# Nanobody variants against a Sphingomonadales 2OG-Fe(II) oxygenase

The target was a 2OG-Fe(II) oxygenase from Sphingomonadales.

Target sequence: MAVPQLTPHVPTPDDKDNPDRARLRRIGRQVRERLAANPAVYKVQVEKAELYALGGFLTPDECQRLIALTDAVARPSSAFDADYSSGYRTSYSGDPDPTDPFVRRIQRRIDDLLGIDPSFGETIQGQRYLPGQQFQAHTDWFPANTPYWPQEKNRGGQRSYTTMVFLNAVEQGGETDFPRLGITFTPMPGVLLIWNNADEQGRPNPWTIHAGTPVIKGVKHIVTKWYRARRWH

Starting nanobody, numbered sequentially along its chain: EVQLVESGGGLVQPGRSLTLSCAASGFPVSTSDMGWYRQAPGKQRELVAAIKDGKLHYADSVKGRFTISRDNAKNSIYLQMNSLRPEDTALYYCAREIELPNEIPFKVWGQGTQVTVSS

In silico complex, binder last:
């Protein structure tokens, strides 16, 4: 009988059909320098990936307001593997209205923190996980061999940076786990995570494979905001 | 850089004993919250034993059979596993719990060492 692996088997993201390596390197240098200059940002001490955390990024009131906006529109999530029934991703998605002045302020705060041109940012997405729900190990890099990649390639290309904010504490489970880095974050309201999806060469970084572990007790709410190599439209 | 390296896993028969080791570098074990966790196939990672605030904690399923200890001179922690059962079969991880300023809790894990209890 084969020994179970600690890290779930996830296909290594490929660098096929990626015209934006130089742009991804440039964005990486700019963000790295900006975050290194910010004393409130903690850089996780791993060498294989650029992973950062910032506590108190959102206030408790801001977190609760985003939870309410997410819950008002929540519906079963879709993922690029697309089989919700397979258990790969079992969360609910609820995207706050990007024209809401409060949502715009939060988006601008993330843009300013990273120093990325706001036009490269996708709008905030909200996610809700009920007990038993999860998001299995993946990267945020788009696979080139999918039917949606040609559209996403023209819509801004690959995801350069991921930001994720925990909006509430979860009684048990619901961690963000980076199995290849050996790092696990427990949800805490207002904590922001940031990572570079590319390596220093502008290639996909498989060390950023991450998962939302199953929620055992409580409810997990997060928001995410991704940045592209080019303008997102 | 913080590193945790587990060793001592293997295939053993039910009723036998095994000692796991975790060598730590980049921080002192003597003043850290440390633990052993395990993950069986198809299950979530679960706490087995911990040293937190100088106190020892054990999961009910291993109490009386497993003992966590540390050796500050070797900067290591150990898990002595006695009276092993097939349900103890799992990948065993050493972990350090960290809380950063502004209440950012996270764990650093080793790569794990496999323990298989079977005849």

All structures here were modelled, so every effect on binding is a prediction rather than a measurement.

## CDR3 and the target surface around Y42, I183 and F185

The first mutant carried L100→W in the binder's CDR3, where the leucine rested against target Y42. The binder bearing this mutation was predicted to stick less well than the running best, then the starting design. Tryptophan still met Y42, while a contact between binder framework residue L91 and target L6 disappeared. The larger ring found no additional partner, so its bulk may simply have been awkward here.

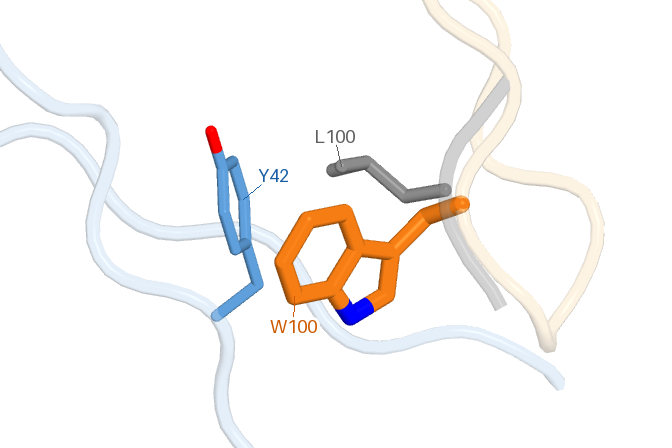
L100→W beside target Y42, with the old side chain in gray, the new one in orange and the target in blue. The close-ups each come from a single predicted structure, whose polar contacts are dashed; the discussion ignores those that don't recur across predictions.

I104→D + V108→S changed two hydrophobic CDR3 residues. Binder I104 sat among target A53, L54, G55, F185 and V191, and binder V108 lay on target I183. Predicted affinity turned out far lower. No reliable bound arrangement emerged. Forcing a charged aspartate into a nonpolar patch was a plausible cause, although the two mutations were not separated.

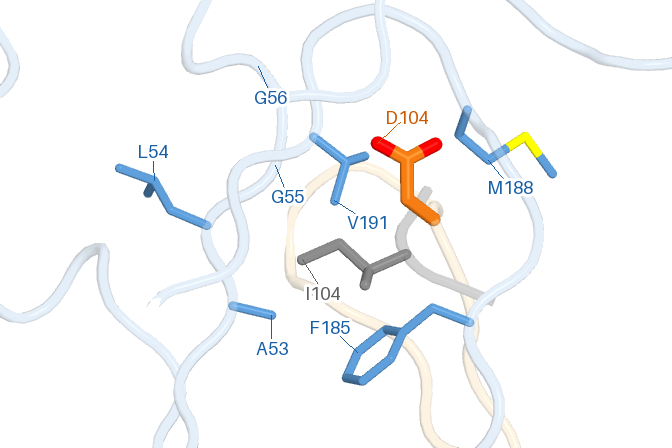
I104→D among target A53, L54, G55, F185 and V191.

V108→Q alone replaced the valine on target I183 with a longer, polar residue. The target was predicted to find this mutant an essentially unchanged partner, and valine stayed. Glutamine kept the I183 contact, suggesting that the position did not require a strictly hydrophobic side chain. Binder L91 again left target L6, this time without evident cost.

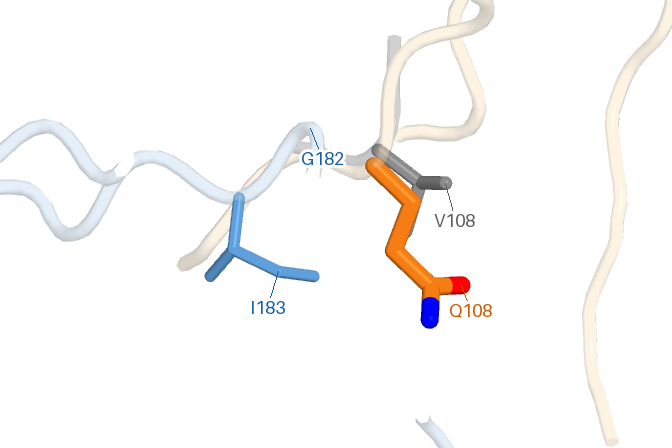
V108→Q next to target G182 and I183.

L100→Q + I104→V altered the leucine on target Y42 and shortened the isoleucine in the patch around target L54. This binder was expected to hold on less well than the running best. Q100 still touched Y42, and V104 kept its neighbours apart from target G55. Binder F106 gained target V44, but the backbone hydrogen bond between binder P105 and target T186 was lost. A less completely filled patch may have loosened the adjoining backbone, though the glutamine could also have contributed.

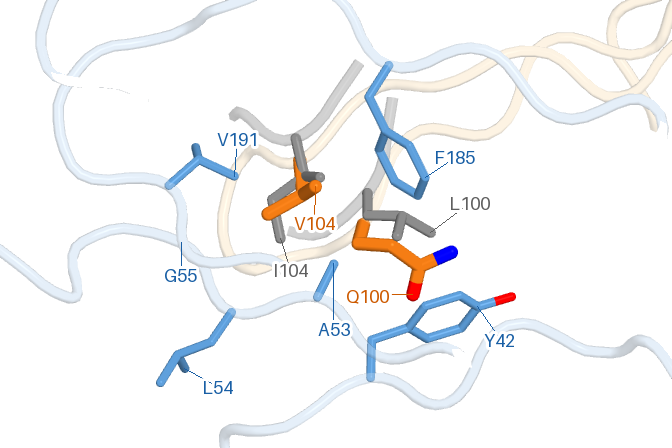
L100→Q + I104→V with target Y42, A53, L54, G55, F185 and V191.

In F106→K + V108→I, the original phenylalanine lay against target Y42, I183 and F185, and the valine against I183. Computed affinity came out much lower. The binder could not be placed on the target with confidence. Exchanging a ring for a charged chain among those aromatic and aliphatic neighbours seemed a likelier problem than the conservative change at 108, but neither was tested alone.

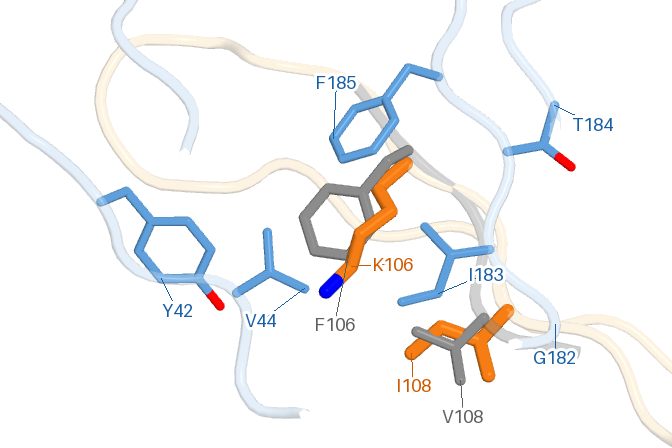
F106→K + V108→I near target Y42, V44, I183 and F185.

V108→Y put an aromatic ring where valine touched target I183. In the prediction, the target found it about as tight a partner as the running best, and it was not carried forward. Tyrosine retained I183, reached target V44 and formed a hydrogen bond to the backbone of target Q45. There appeared to be room for a ring, but the added contacts brought no clear benefit.

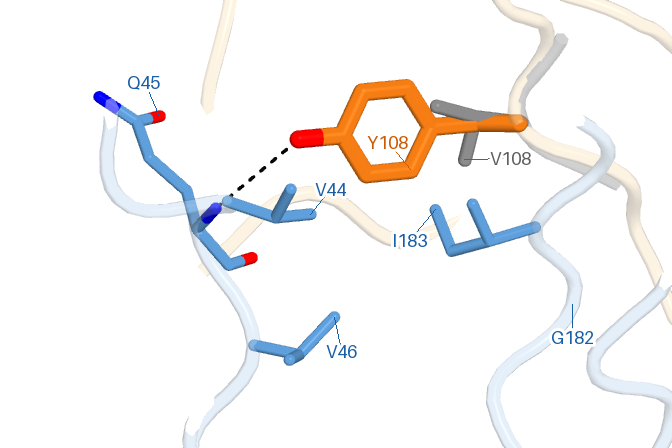
V108→Y alongside target V44, Q45 and I183.

F106→P removed the ring that lay on target Y42, I183 and F185. The binder bearing it was predicted to stick far worse than the running best. Modelling gave no trustworthy complex. Proline probably left that surface uncovered, and it may also have distorted the backbone between binder P105 and K107, which had been hydrogen bonded to target T186 and T184, respectively.

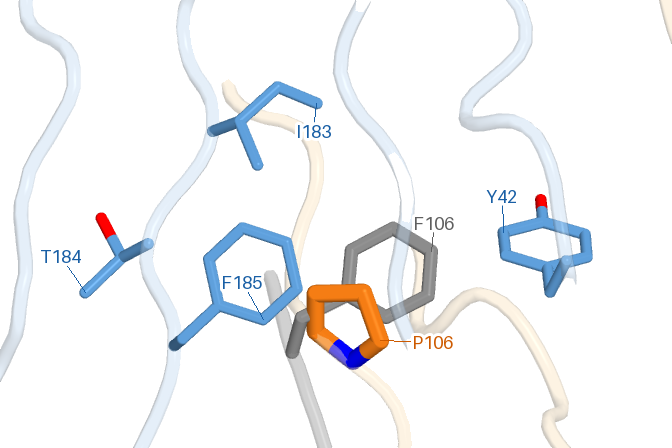
F106→P facing target Y42, I183, T184 and F185.

E103→H + F106→H replaced the same phenylalanine along with a glutamate that only grazed target M188 and V191. Predicted affinity turned out about unchanged, and neither mutation was kept. H103 remained peripheral, while H106 held target I183 and F185 but lost Y42. Binder N102 gained a hydrogen bond to the backbone of target G55, and binder L91 parted from target L6. Set beside lysine and proline, histidine suggested that a flat ring at 106 could serve even when polar, although the change at 103 might have offset a loss.

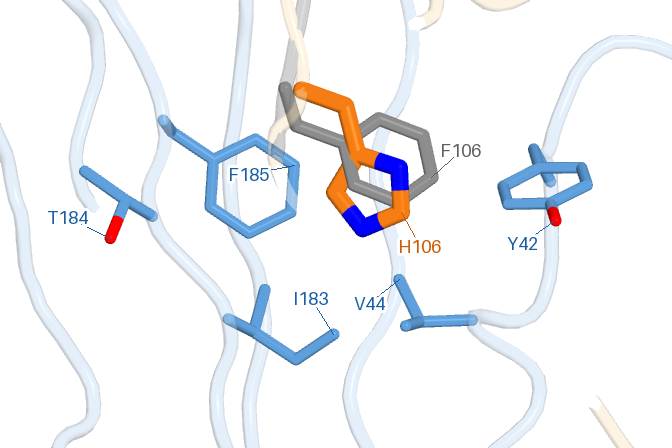
F106→H with target Y42, V44, I183 and F185.

## CDR3 beside target G55 and along the T184 strand

I104→N placed a polar amide where isoleucine contacted target A53, L54, G55, F185 and V191. The target was predicted to find this binder a far looser partner. The binder shifted, leaving N104 against only target M188 and V191. Binder P105 lost its backbone bond to target T186 and its contact with M188, and binder W109 left target I183, although binder L100 picked up target A53. This single mutation implied that hydrophobic packing at 104 held the loop in position along the target strand.

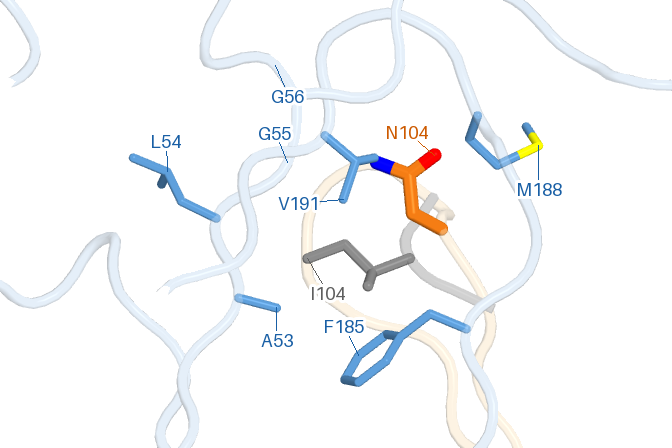
I104→N amid target A53, L54, G55, F185, M188 and V191.

N102→R lengthened a CDR3 residue that rested on target G55 and gave it a positive charge. The binder bearing it was predicted to stick better, and it became the running best. Arginine kept G55 and donated a hydrogen bond to the backbone of target A40. Binder E103 also settled against target M188, while binder L91 lost target L6. The longer reach may have helped, as may a small adjustment of the loop.

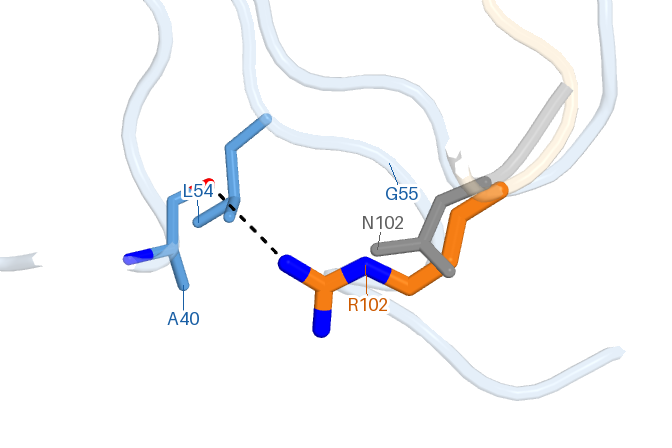
N102→R near target A40, L54 and G55.

K107→V was made on the R102 binder, at a residue whose backbone paired with that of target T184. Modelled affinity turned out lower, so lysine was retained. The backbone bond survived, but the binder moved on the target and its R102 gained a hydrogen bond to the backbone of target G55. These contacts did not explain the decline, though the movement hinted that the side chain influenced how the loop was seated.

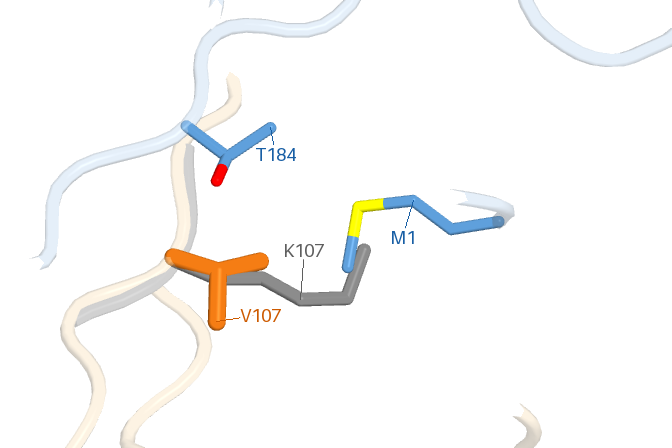
K107→V with target M1 and T184.

## The CDR3 loop between target Y42 and M188

E99→D + E103→G changed two binder glutamates. E99 had no lasting contact with the target, and E103 now leaned on target M188. The target was expected to find this mutant a tighter partner, and both mutations joined the running best. D99 still had no steady partner on the target, and G103 merely brushed target M188 and V191, so direct contacts did not account for the gain. Glycine may have eased a turn or removed an unhelpful charge, or the shorter aspartate may have suited the loop's shape.

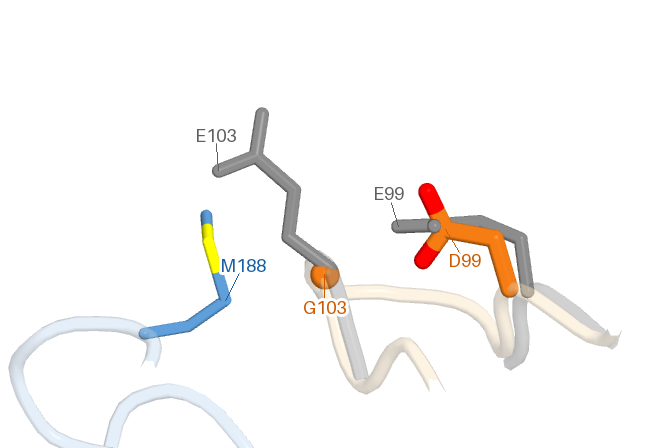
E99→D + E103→G shown with target M188.

R102→N restored the original asparagine in this altered loop, where the arginine touched target G55 but no longer showed its bond to target A40. The resulting binder was predicted to stick about as well as the running best, which kept arginine. Asparagine made the same G55 contact. The earlier advantage of arginine therefore seemed to depend on the surrounding loop.

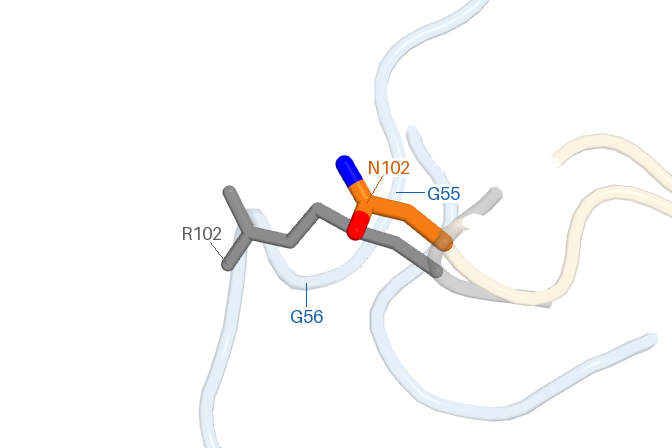
R102→N beside target G55 and G56.

L100→A + F106→Y trimmed the leucine on target Y42 and added a hydroxyl to the ring that, in the running best, lay on target Y42 and F185. Predicted affinity turned out higher, and the pair was carried forward. Y106 formed a hydrogen bond with Y42 and fitted against target Y42, V44, I183 and F185. Binder A100 still touched Y42, now joined by binder P101, and binder R102 came to rest on target A40. The smaller residue may have let the loop draw closer while tyrosine added a polar link, but neither could be credited separately.

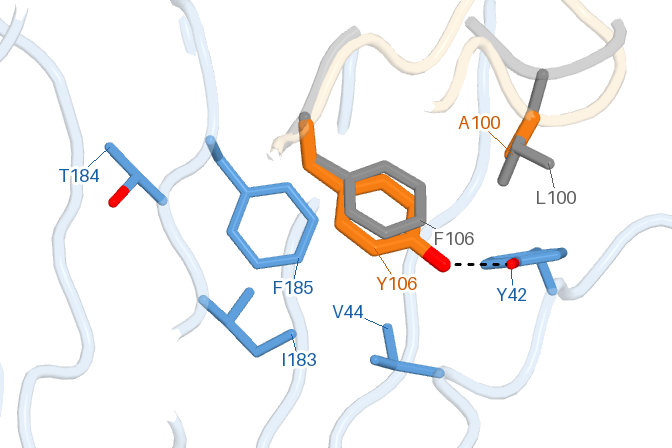
L100→A + F106→Y around target Y42, V44, I183 and F185.

I104→Y + V108→W enlarged both the isoleucine in the patch around target L54 and the valine on target I183. With these mutations, the target was predicted to find the binder a much looser partner, and the running best stood. Y104 formed a hydrogen bond to the backbone of target A53 but lost target F185, while W108 spread over target V44, Q45, V46 and I183. Binder P105 lost both its packing and its backbone bond with target T186. Since position 108 had tolerated a ring before, an oversized residue at 104 plausibly levered the loop off the strand, though tryptophan may have shared the blame.

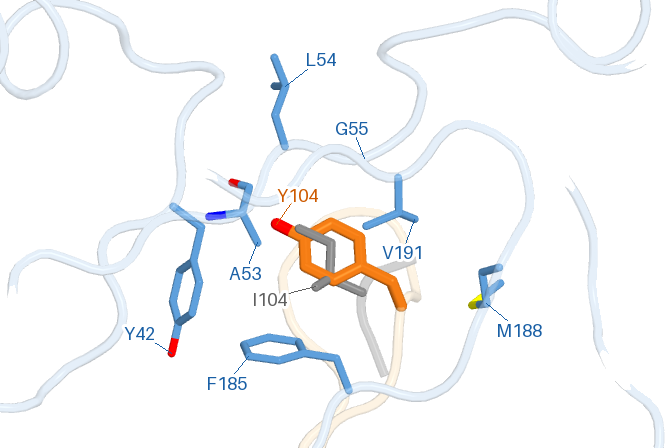
I104→Y among target A53, L54, G55, F185 and V191.

## The interface as a whole

The best design overall carried E99→D + L100→A + N102→R + E103→G + F106→Y. It was predicted to bind far better than the starting nanobody, with a confidently modelled interface.

Final sequence: EVQLVESGGGLVQPGRSLTLSCAASGFPVSTSDMGWYRQAPGKQRELVAAIKDGKLHYADSVKGRFTISRDNAKNSIYLQMNSLRPEDTALYYCAREIDAPRGIPYKVWGQGTQVTVSS

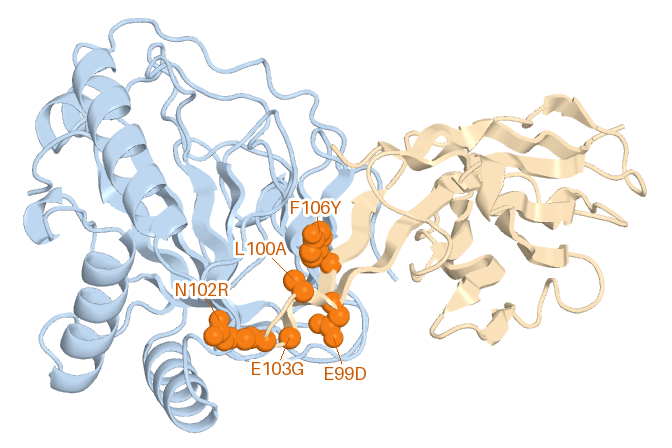
The whole final complex, with the target in pale blue, the binder in pale orange and side chains that differ from the start as orange spheres.

The predictions favored a binder laid along the target's strand, with backbone hydrogen bonds from binder P105, K107 and framework W109 to target T186, T184 and G182, respectively. Two binder side chains appeared to anchor this arrangement. Position 104 did best as isoleucine, filling the patch formed by target A53, L54, G55, F185 and V191. Position 106 called for an aromatic ring over target I183 and F185, and did best as a tyrosine bonded to target Y42, in combination with alanine at binder position 100.

Elsewhere on the binder, the predictions favored D99 together with G103, and lysine over valine at 107. Arginine at 102 helped only in the original loop, and position 108 accepted valine, glutamine or tyrosine about equally. They argued against tryptophan at 100, polar, charged or oversized residues at 104, and loss of the aromatic ring at 106. Every mutant seen to lose the backbone bond between binder P105 and target T186 was predicted to bind less well, whatever new contacts it made.